# Fitting a minibinder to a pherophorin domain

The binder covered a mixed surface on the pherophorin domain-containing protein of Pleodorina starrii. Strands supplied aromatic, aliphatic and charged side chains, bordered by loops and a short helical stretch. The structures were computed, and every change in binding described here was predicted rather than measured.

Target sequence: MTPPVGPINATSSDETYCWQVRADGAVAGGSRCATMTIYKLEFIVERACVERFPRPIRAATINGVAVFPTYGRKTWKDTEYGMLSFSQLTEDFPVTPAGGLRLCLTLDTSSGSCATPAELCYGDTCVYSLFDPGFTCCPVSQVPYS

Starting minibinder, 71 residues: QSPFDLQRRIRRGYDESGAGDGPPVSDEAVAAVKTPDEFEAHLEALMAAGRYREALDLFAATFGRLFDRDR

Computed backbone of the complex, before any changes:
Amino acid sequence: MTPPVGPINATSSDETYCWQVRADGAVAGGSRCATMTIYKLEFIVERACVERFPRPIRAATINGVAVFPTYGRKTWKDTEYGMLSFSQLTEDFPVTPAGGLRLCLTLDTSSGSCATPAELCYGDTCVYSLFDPGFTCCPVSQVPYS
Amino acid sequence: QSPFDLQRRIRRGYDESGAGDGPPVSDEAVAAVKTPDEFEAHLEALMAAGRYREALDLFAATFGRLFDRDR
């Protein structure tokens, strides 16, 4: 499990945090999903953070390539969760680079919420899930935010 | 209990029981999980039996389509 690196590149109104996203740390040893193609990455976030205006994410990159989050909600039984989705990653990363994907989120700090991993991530860890193109490999990782 | 709490419990059991122990989850077991209630029940049964490799595999093979379908 790899906690986020940051803050980096802090300004008066934003701070950047980076996660190393890997499938092989989220599955059993020898699983076919350890080398899965990553089509979608989803972060589980505090629901208030997907309802906030202005939006918490000012900029995002994966391996230096600009990406744009979709803000959403998903429900599991009686509980609704906030969601940041980065889809169609196979366009820029048809083969997952060695070491995985480095997701960097630049968080707006001027609005007093959702400005750090602890404030953005749901619960007491940062939870993200990966999806292959066929959705037959959907591992979940939980990483500390400090 | 959230599905993420359940995943954490499975991962802890897998790590403590030793890496790579046990068979991979079967296609039949994956196909049998069609609802969140079945998901949780099958995972709890696997954990109670100490079959953590299969539980981790079952989670990864089924969670995404069950979670994604709710949107």

Each variant was made from the best design so far, called the reference, and compared with it. All replacements were in the binder.

## The ends of the binder

Introducing R71Q kept the predicted affinity about the same. Neither arginine nor glutamine held a steady target contact at this C-terminal position, which probably explains why the charge was dispensable. The starting design remained the reference.

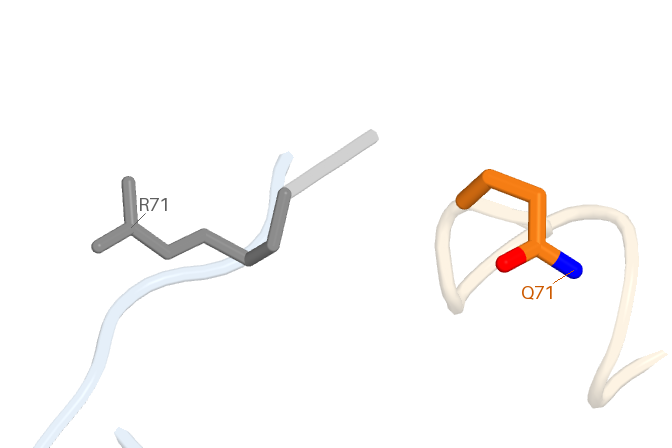
R71Q, with the old binder laid onto the new pose, the old side chain gray and the new one orange; target residues, blue in close-ups, are too distant to appear here. In every panel, a dashed line is a polar contact in that particular model; the description keeps to bonds found in a majority of the models.

S2F was a predicted loss for binding. Just ahead of helix 1, serine had only grazed target Y81, whereas phenylalanine lay against Y81 and Y122. Binder R8 lost its hydrogen bond to target T125, but other contacts formed, so the cause was unclear. Serine stayed.

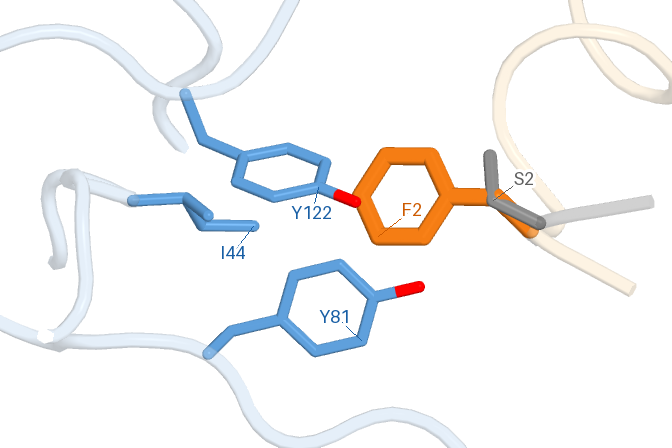
S2F beside target I44, Y81 and Y122.

## Helix 4 and the following loop

With G64Y, the complex was predicted to form more readily. Glycine in helix 4 had scarcely reached target F131 and C138, while the tyrosine ring settled against both and against F135. Covering this hydrophobic patch was the likely benefit, perhaps helped by a new salt bridge from binder D27 to target R32. This variant became the reference.

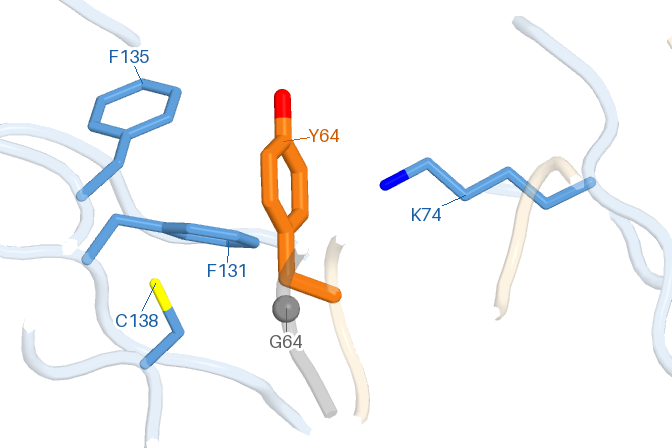
G64Y among target K74, F131, F135 and C138.

Predicted affinity after F63A was essentially unchanged. This helix 4 phenylalanine had rested on target W76 and V140, and alanine only brushed W76. New interactions from the following loop, including a salt bridge between binder R69 and target E42, may have compensated. The replacement was not kept.

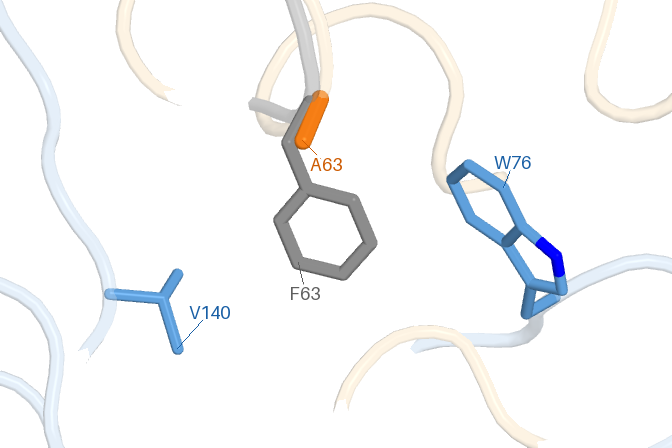
F63A with target W76 and V140.

Introducing F39M+A49E+D68H sharply lowered the predicted affinity. In helix 3, methionine preserved the contact with target W76, and position 49 had no steady contact either way. In the loop, aspartate had leaned on target K74; histidine hydrogen-bonded to E42, touched M83 and bonded to K74 through its own backbone. Polar links to target Q142, R32 and S31 disappeared elsewhere. No single replacement could be blamed, and the set was dropped.

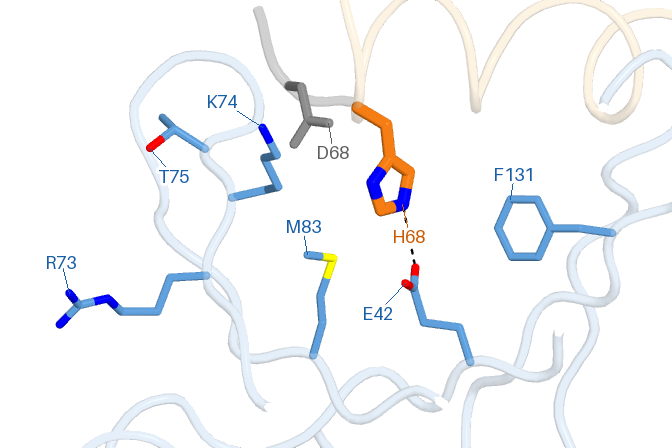
D68H near target E42, K74, T75 and M83.

## Helix 1 and the neighboring core

P3D was a large predicted loss for binding. Proline at the start of helix 1 had sat against target W76. Aspartate kept that contact and hydrogen-bonded to W76, but binder E40 lost its own bond to the same residue. The variant seemingly just traded hydrogen-bond partners while placing a charge against a largely nonpolar ring, and it was discarded.

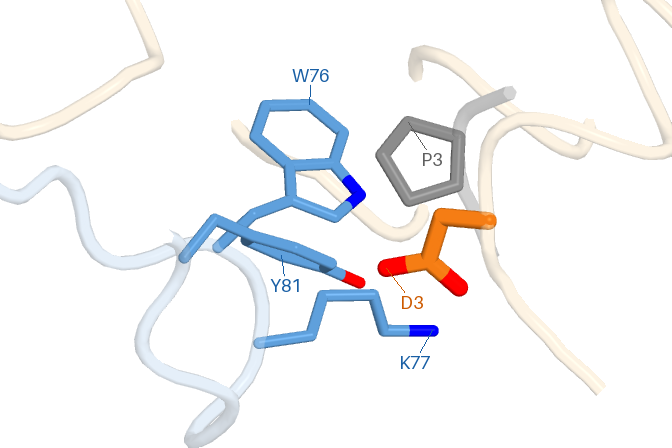
P3D beside target W76, K77 and Y81.

With R11V, the complex was expected to form less readily. Arginine had reached from helix 1 to hydrogen-bond with the backbone of target G25 and V27. Valine, short and without a side-chain donor, made no lasting contact, a plausible reason for the decline. Arginine stayed.

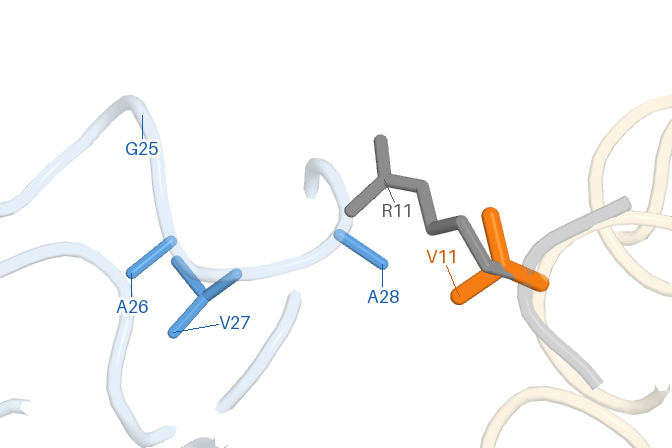
R11V opposite target G25, A26, V27 and A28.

Modelled affinity after G20Y+F39M+F63Y improved. Loop position 20 had no steady target contact before or after, and M39 in helix 3 met target W76 as phenylalanine had. In helix 4, Y63 gave up W76, kept V140, and gained contact with C138 and a hydrogen bond to S129. Binder R11 also formed a salt bridge with target D24.

A hydroxyl finding a polar partner beside a hydrophobic patch was an attractive explanation, but F63Y was never tried alone. All three replacements entered the new reference.

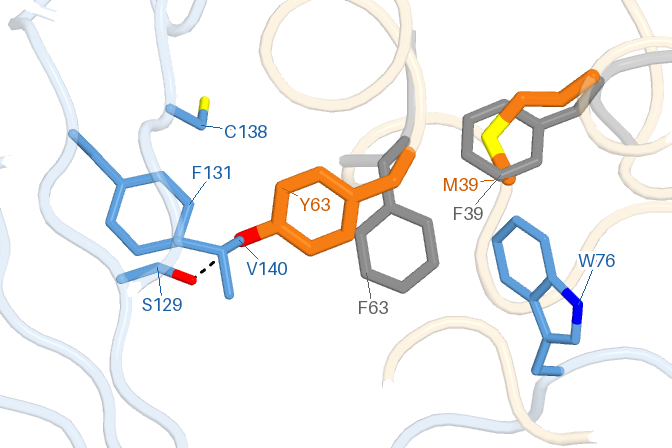
F63Y and F39M with target W76, S129, F131, C138 and V140.

Introducing F4L greatly lowered the computed affinity. Leucine in helix 1 still touched target I44 and V127, but the backbone hydrogen bond from this position to target Q142 vanished, along with binder Q7's bond to Q142 and R11's salt bridge to target D24. The larger, flat ring may have seated the helix so that its polar groups lined up. Phenylalanine stayed.

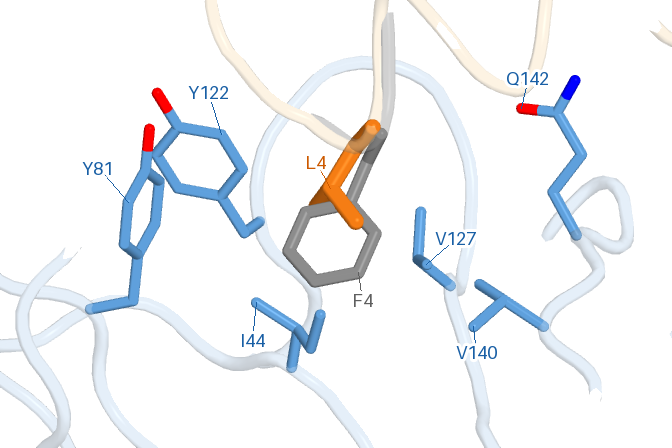
F4L among target I44, Y81, V127 and Q142.

## Around target K74, W76 and C138

D68E was a predicted loss for binding and was not kept. Glutamate preserved the loop's backbone-to-backbone bond with target T75, but lost aspartate's side-chain bond to the T75 backbone and its contact with K74. Binder Y64, which in this reference hydrogen-bonded to target K40 and E42, exchanged the E42 bond for one to K74. Since the charge was the same, side-chain length probably mattered.

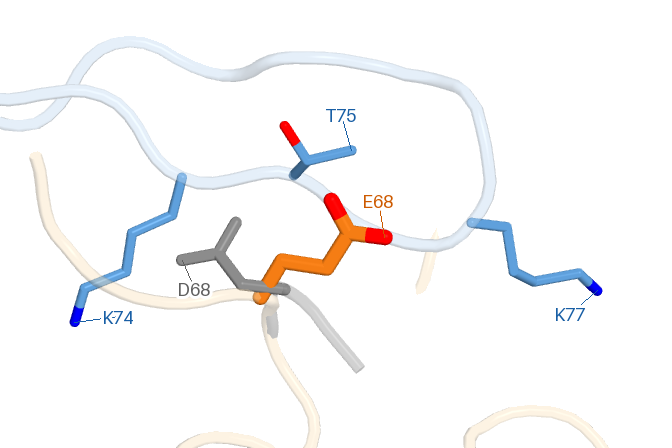
D68E beside target K74, T75 and K77.

With A60E, the complex was predicted to form much less readily. Alanine in helix 4 had made a backbone-to-backbone hydrogen bond with target C138. Glutamate retained it and pressed against C138 and P139, while binder Y64 lost target E42 and D68 lost its side-chain bond to T75. Such a close approach of the backbones likely left little room for a long, charged group. Alanine stayed.

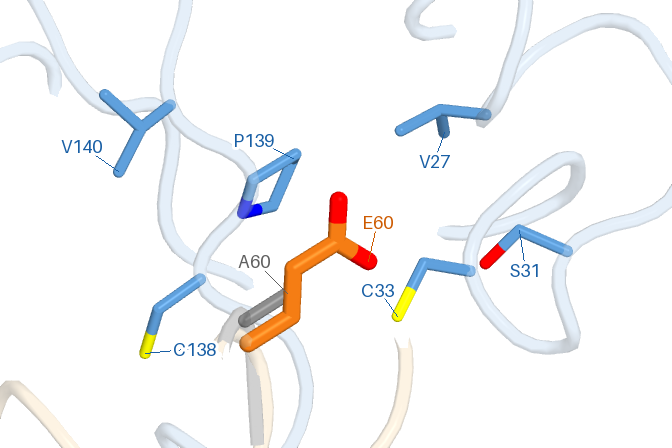
A60E near target C33, C138, P139 and V140.

Predicted affinity after F67I was reduced. In the loop after helix 4, phenylalanine had spanned target K74, T75, W76 and M83, whereas isoleucine reached only K74 and W76. The binder shifted, and its F4, Q7 and R8 all lost hydrogen bonds to target Q142. A branched aliphatic group apparently could not stand in for the ring, and the reference held.

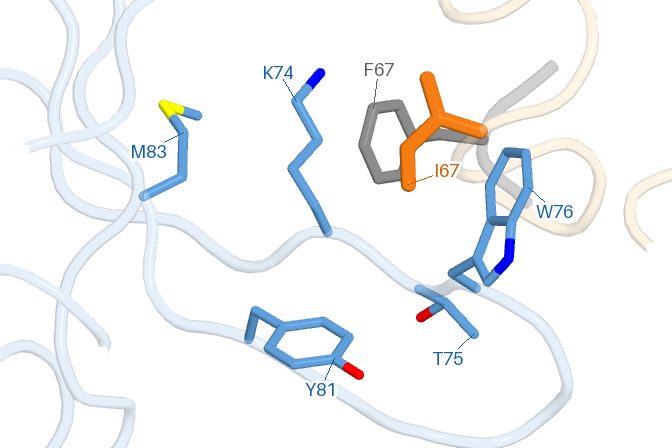
F67I with target K74, T75, W76, Y81 and M83.

Introducing F4Y+R53K+F67W lowered the predicted affinity steeply. Y4 kept the old helix 1 contacts and added target V140. In helix 4, lysine lost arginine's hydrogen bond to the target A26 backbone and only skimmed G30 and S31. In the loop, W67 exchanged target M83 for Y81, while binder Y64 lost hold of E42 and K74. The effects could not be separated, and none of the three was retained.

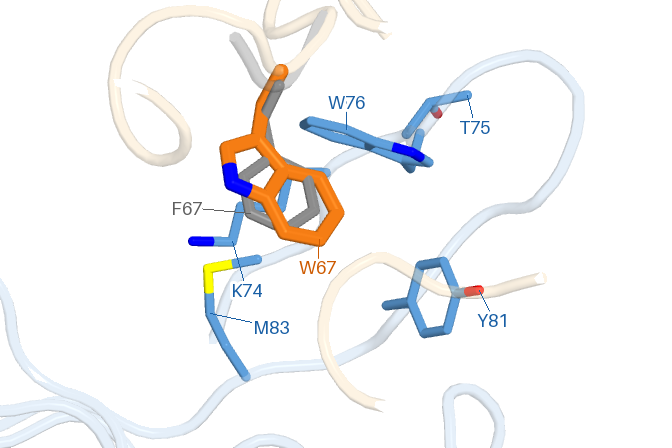
F67W beside target K74, T75, W76, Y81 and M83.

## The target's helical stretch and adjacent loop

L56H was a loss for binding in the model. Leucine in helix 4 had lightly touched target A26 and V27; histidine sat more firmly on V27, but binder Y64 again lost target E42. A polar ring may have suited this nonpolar spot poorly, or nudged the helix. Leucine stayed.

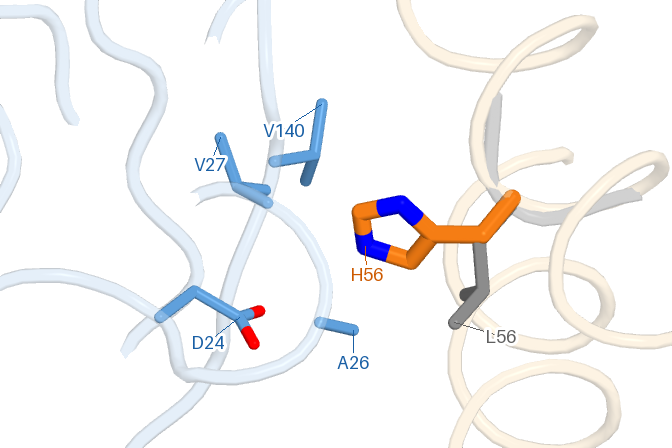
L56H near target D24, A26, V27 and V140.

With R11E+P24Y+Y64R, the complex was expected to form far less readily. The charge reversal in helix 1 removed the salt bridge to target D24. Loop residue Y24 lay against target S31 and R32, where proline had only grazed S31. R64 still met target F131 and F135 and added C138, but lacked tyrosine's hydrogen bonds to K40 and E42.

The binder also moved, breaking the bonds from its A60 to target C138 and its Y63 to target S129. Any of these changes could have contributed, and the variant was set aside.

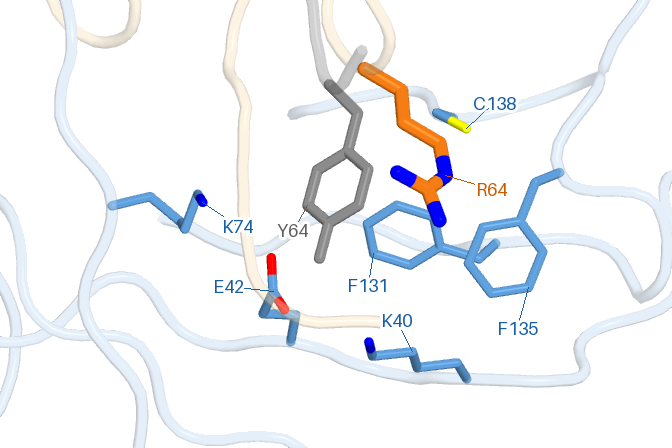
Y64R among target K40, E42, K74, F131, F135 and C138.

Computed affinity after A60Y was greatly reduced. Tyrosine kept alanine's backbone bond to target C138, touched C33 and P139, and hydrogen-bonded to the A26 backbone. Helix 1, however, lost contacts with target T125, D24 and A26. As with glutamate, bulk at this helix 4 position seemed to gain local contacts at the expense of others. Alanine stayed.

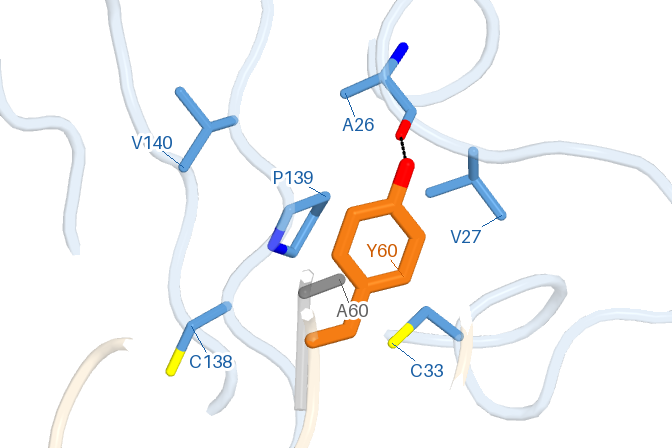
A60Y with target A26, C33, C138 and P139.

## The rim of target W76

Introducing F67A strongly lowered the predicted affinity. Alanine retained only target W76, giving up K74, T75 and M83, and binder Y63 and Y64 lost their hydrogen bonds to target S129 and K40, respectively. The drop exceeded that for isoleucine, suggesting that the loop's phenylalanine both filled this site and steadied its neighbors. The reference held.

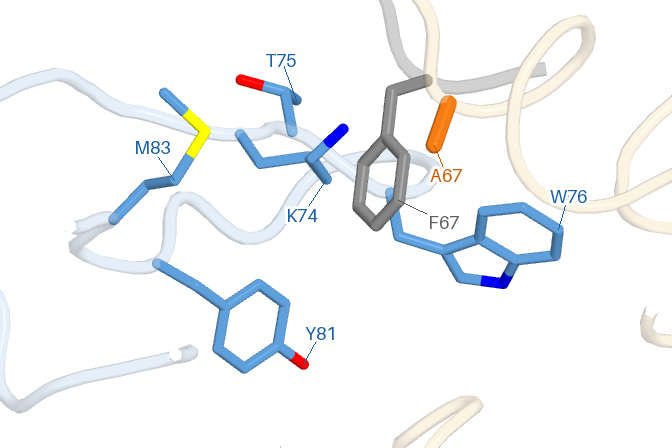
F67A beside target K74, T75, W76, Y81 and M83.

P3V+D37Q+F67W was a predicted loss for binding. Valine in helix 1 touched target W76 as proline had. In helix 3, glutamine stayed against target K77 but could not preserve aspartate's salt bridge. W67 kept phenylalanine's partners and added Y81, yet binder Y64 lost target E42 and K74. That happened in both variants containing W67, hinting at crowding, although tryptophan was never tested alone. The set was not kept.

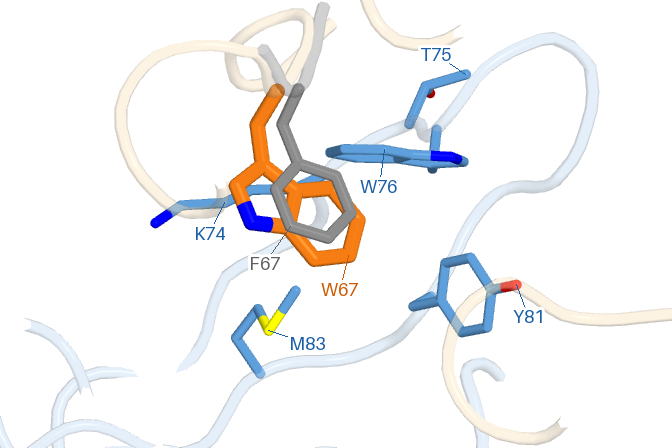
F67W among target K74, T75, W76, Y81 and M83.

## The whole interface

The best design was G20Y+F39M+F63Y+G64Y. It was predicted to bind far better than the start, and its interface was modelled with confidence.

Final sequence: QSPFDLQRRIRRGYDESGAYDGPPVSDEAVAAVKTPDEMEAHLEALMAAGRYREALDLFAATYYRLFDRDR

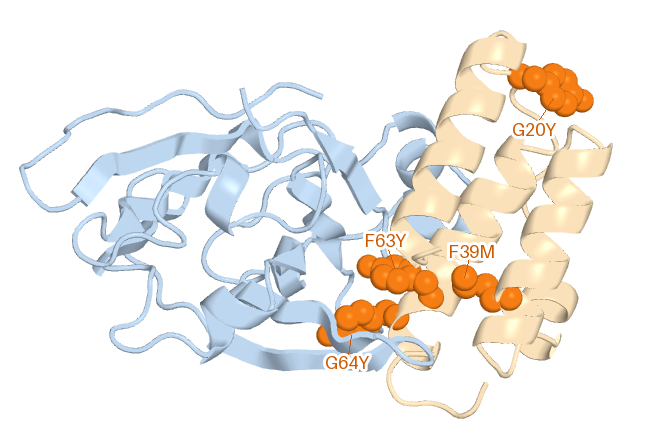
The final complex, with the target pale blue, the binder pale orange and the side chains that differ from the start as orange spheres.

The predictions favored well-fitted aromatic rings on the binder: phenylalanine at 4 against target I44 and V127, phenylalanine at 67 against target K74 through W76 and M83, and tyrosine at 64 over target F131 and F135. G64Y was the only replacement that helped when tried alone. Tyrosine at 63, bonded to target S129, belonged to an improved combination, though alanine had been tolerated there.

Around those rings, the predictions favored proline at binder position 3, arginine at 11 facing target D24, leucine at 56, a small alanine at 60 beside target C138, and a short aspartate at 68 reaching the target T75 backbone. They disfavored bulk at 60, phenylalanine at 2, an acid at 3, and smaller aliphatic side chains at 4 or 67. Added local contact was a poor guide by itself, since it often came with lost hydrogen bonds elsewhere, particularly those to target E42 and Q142.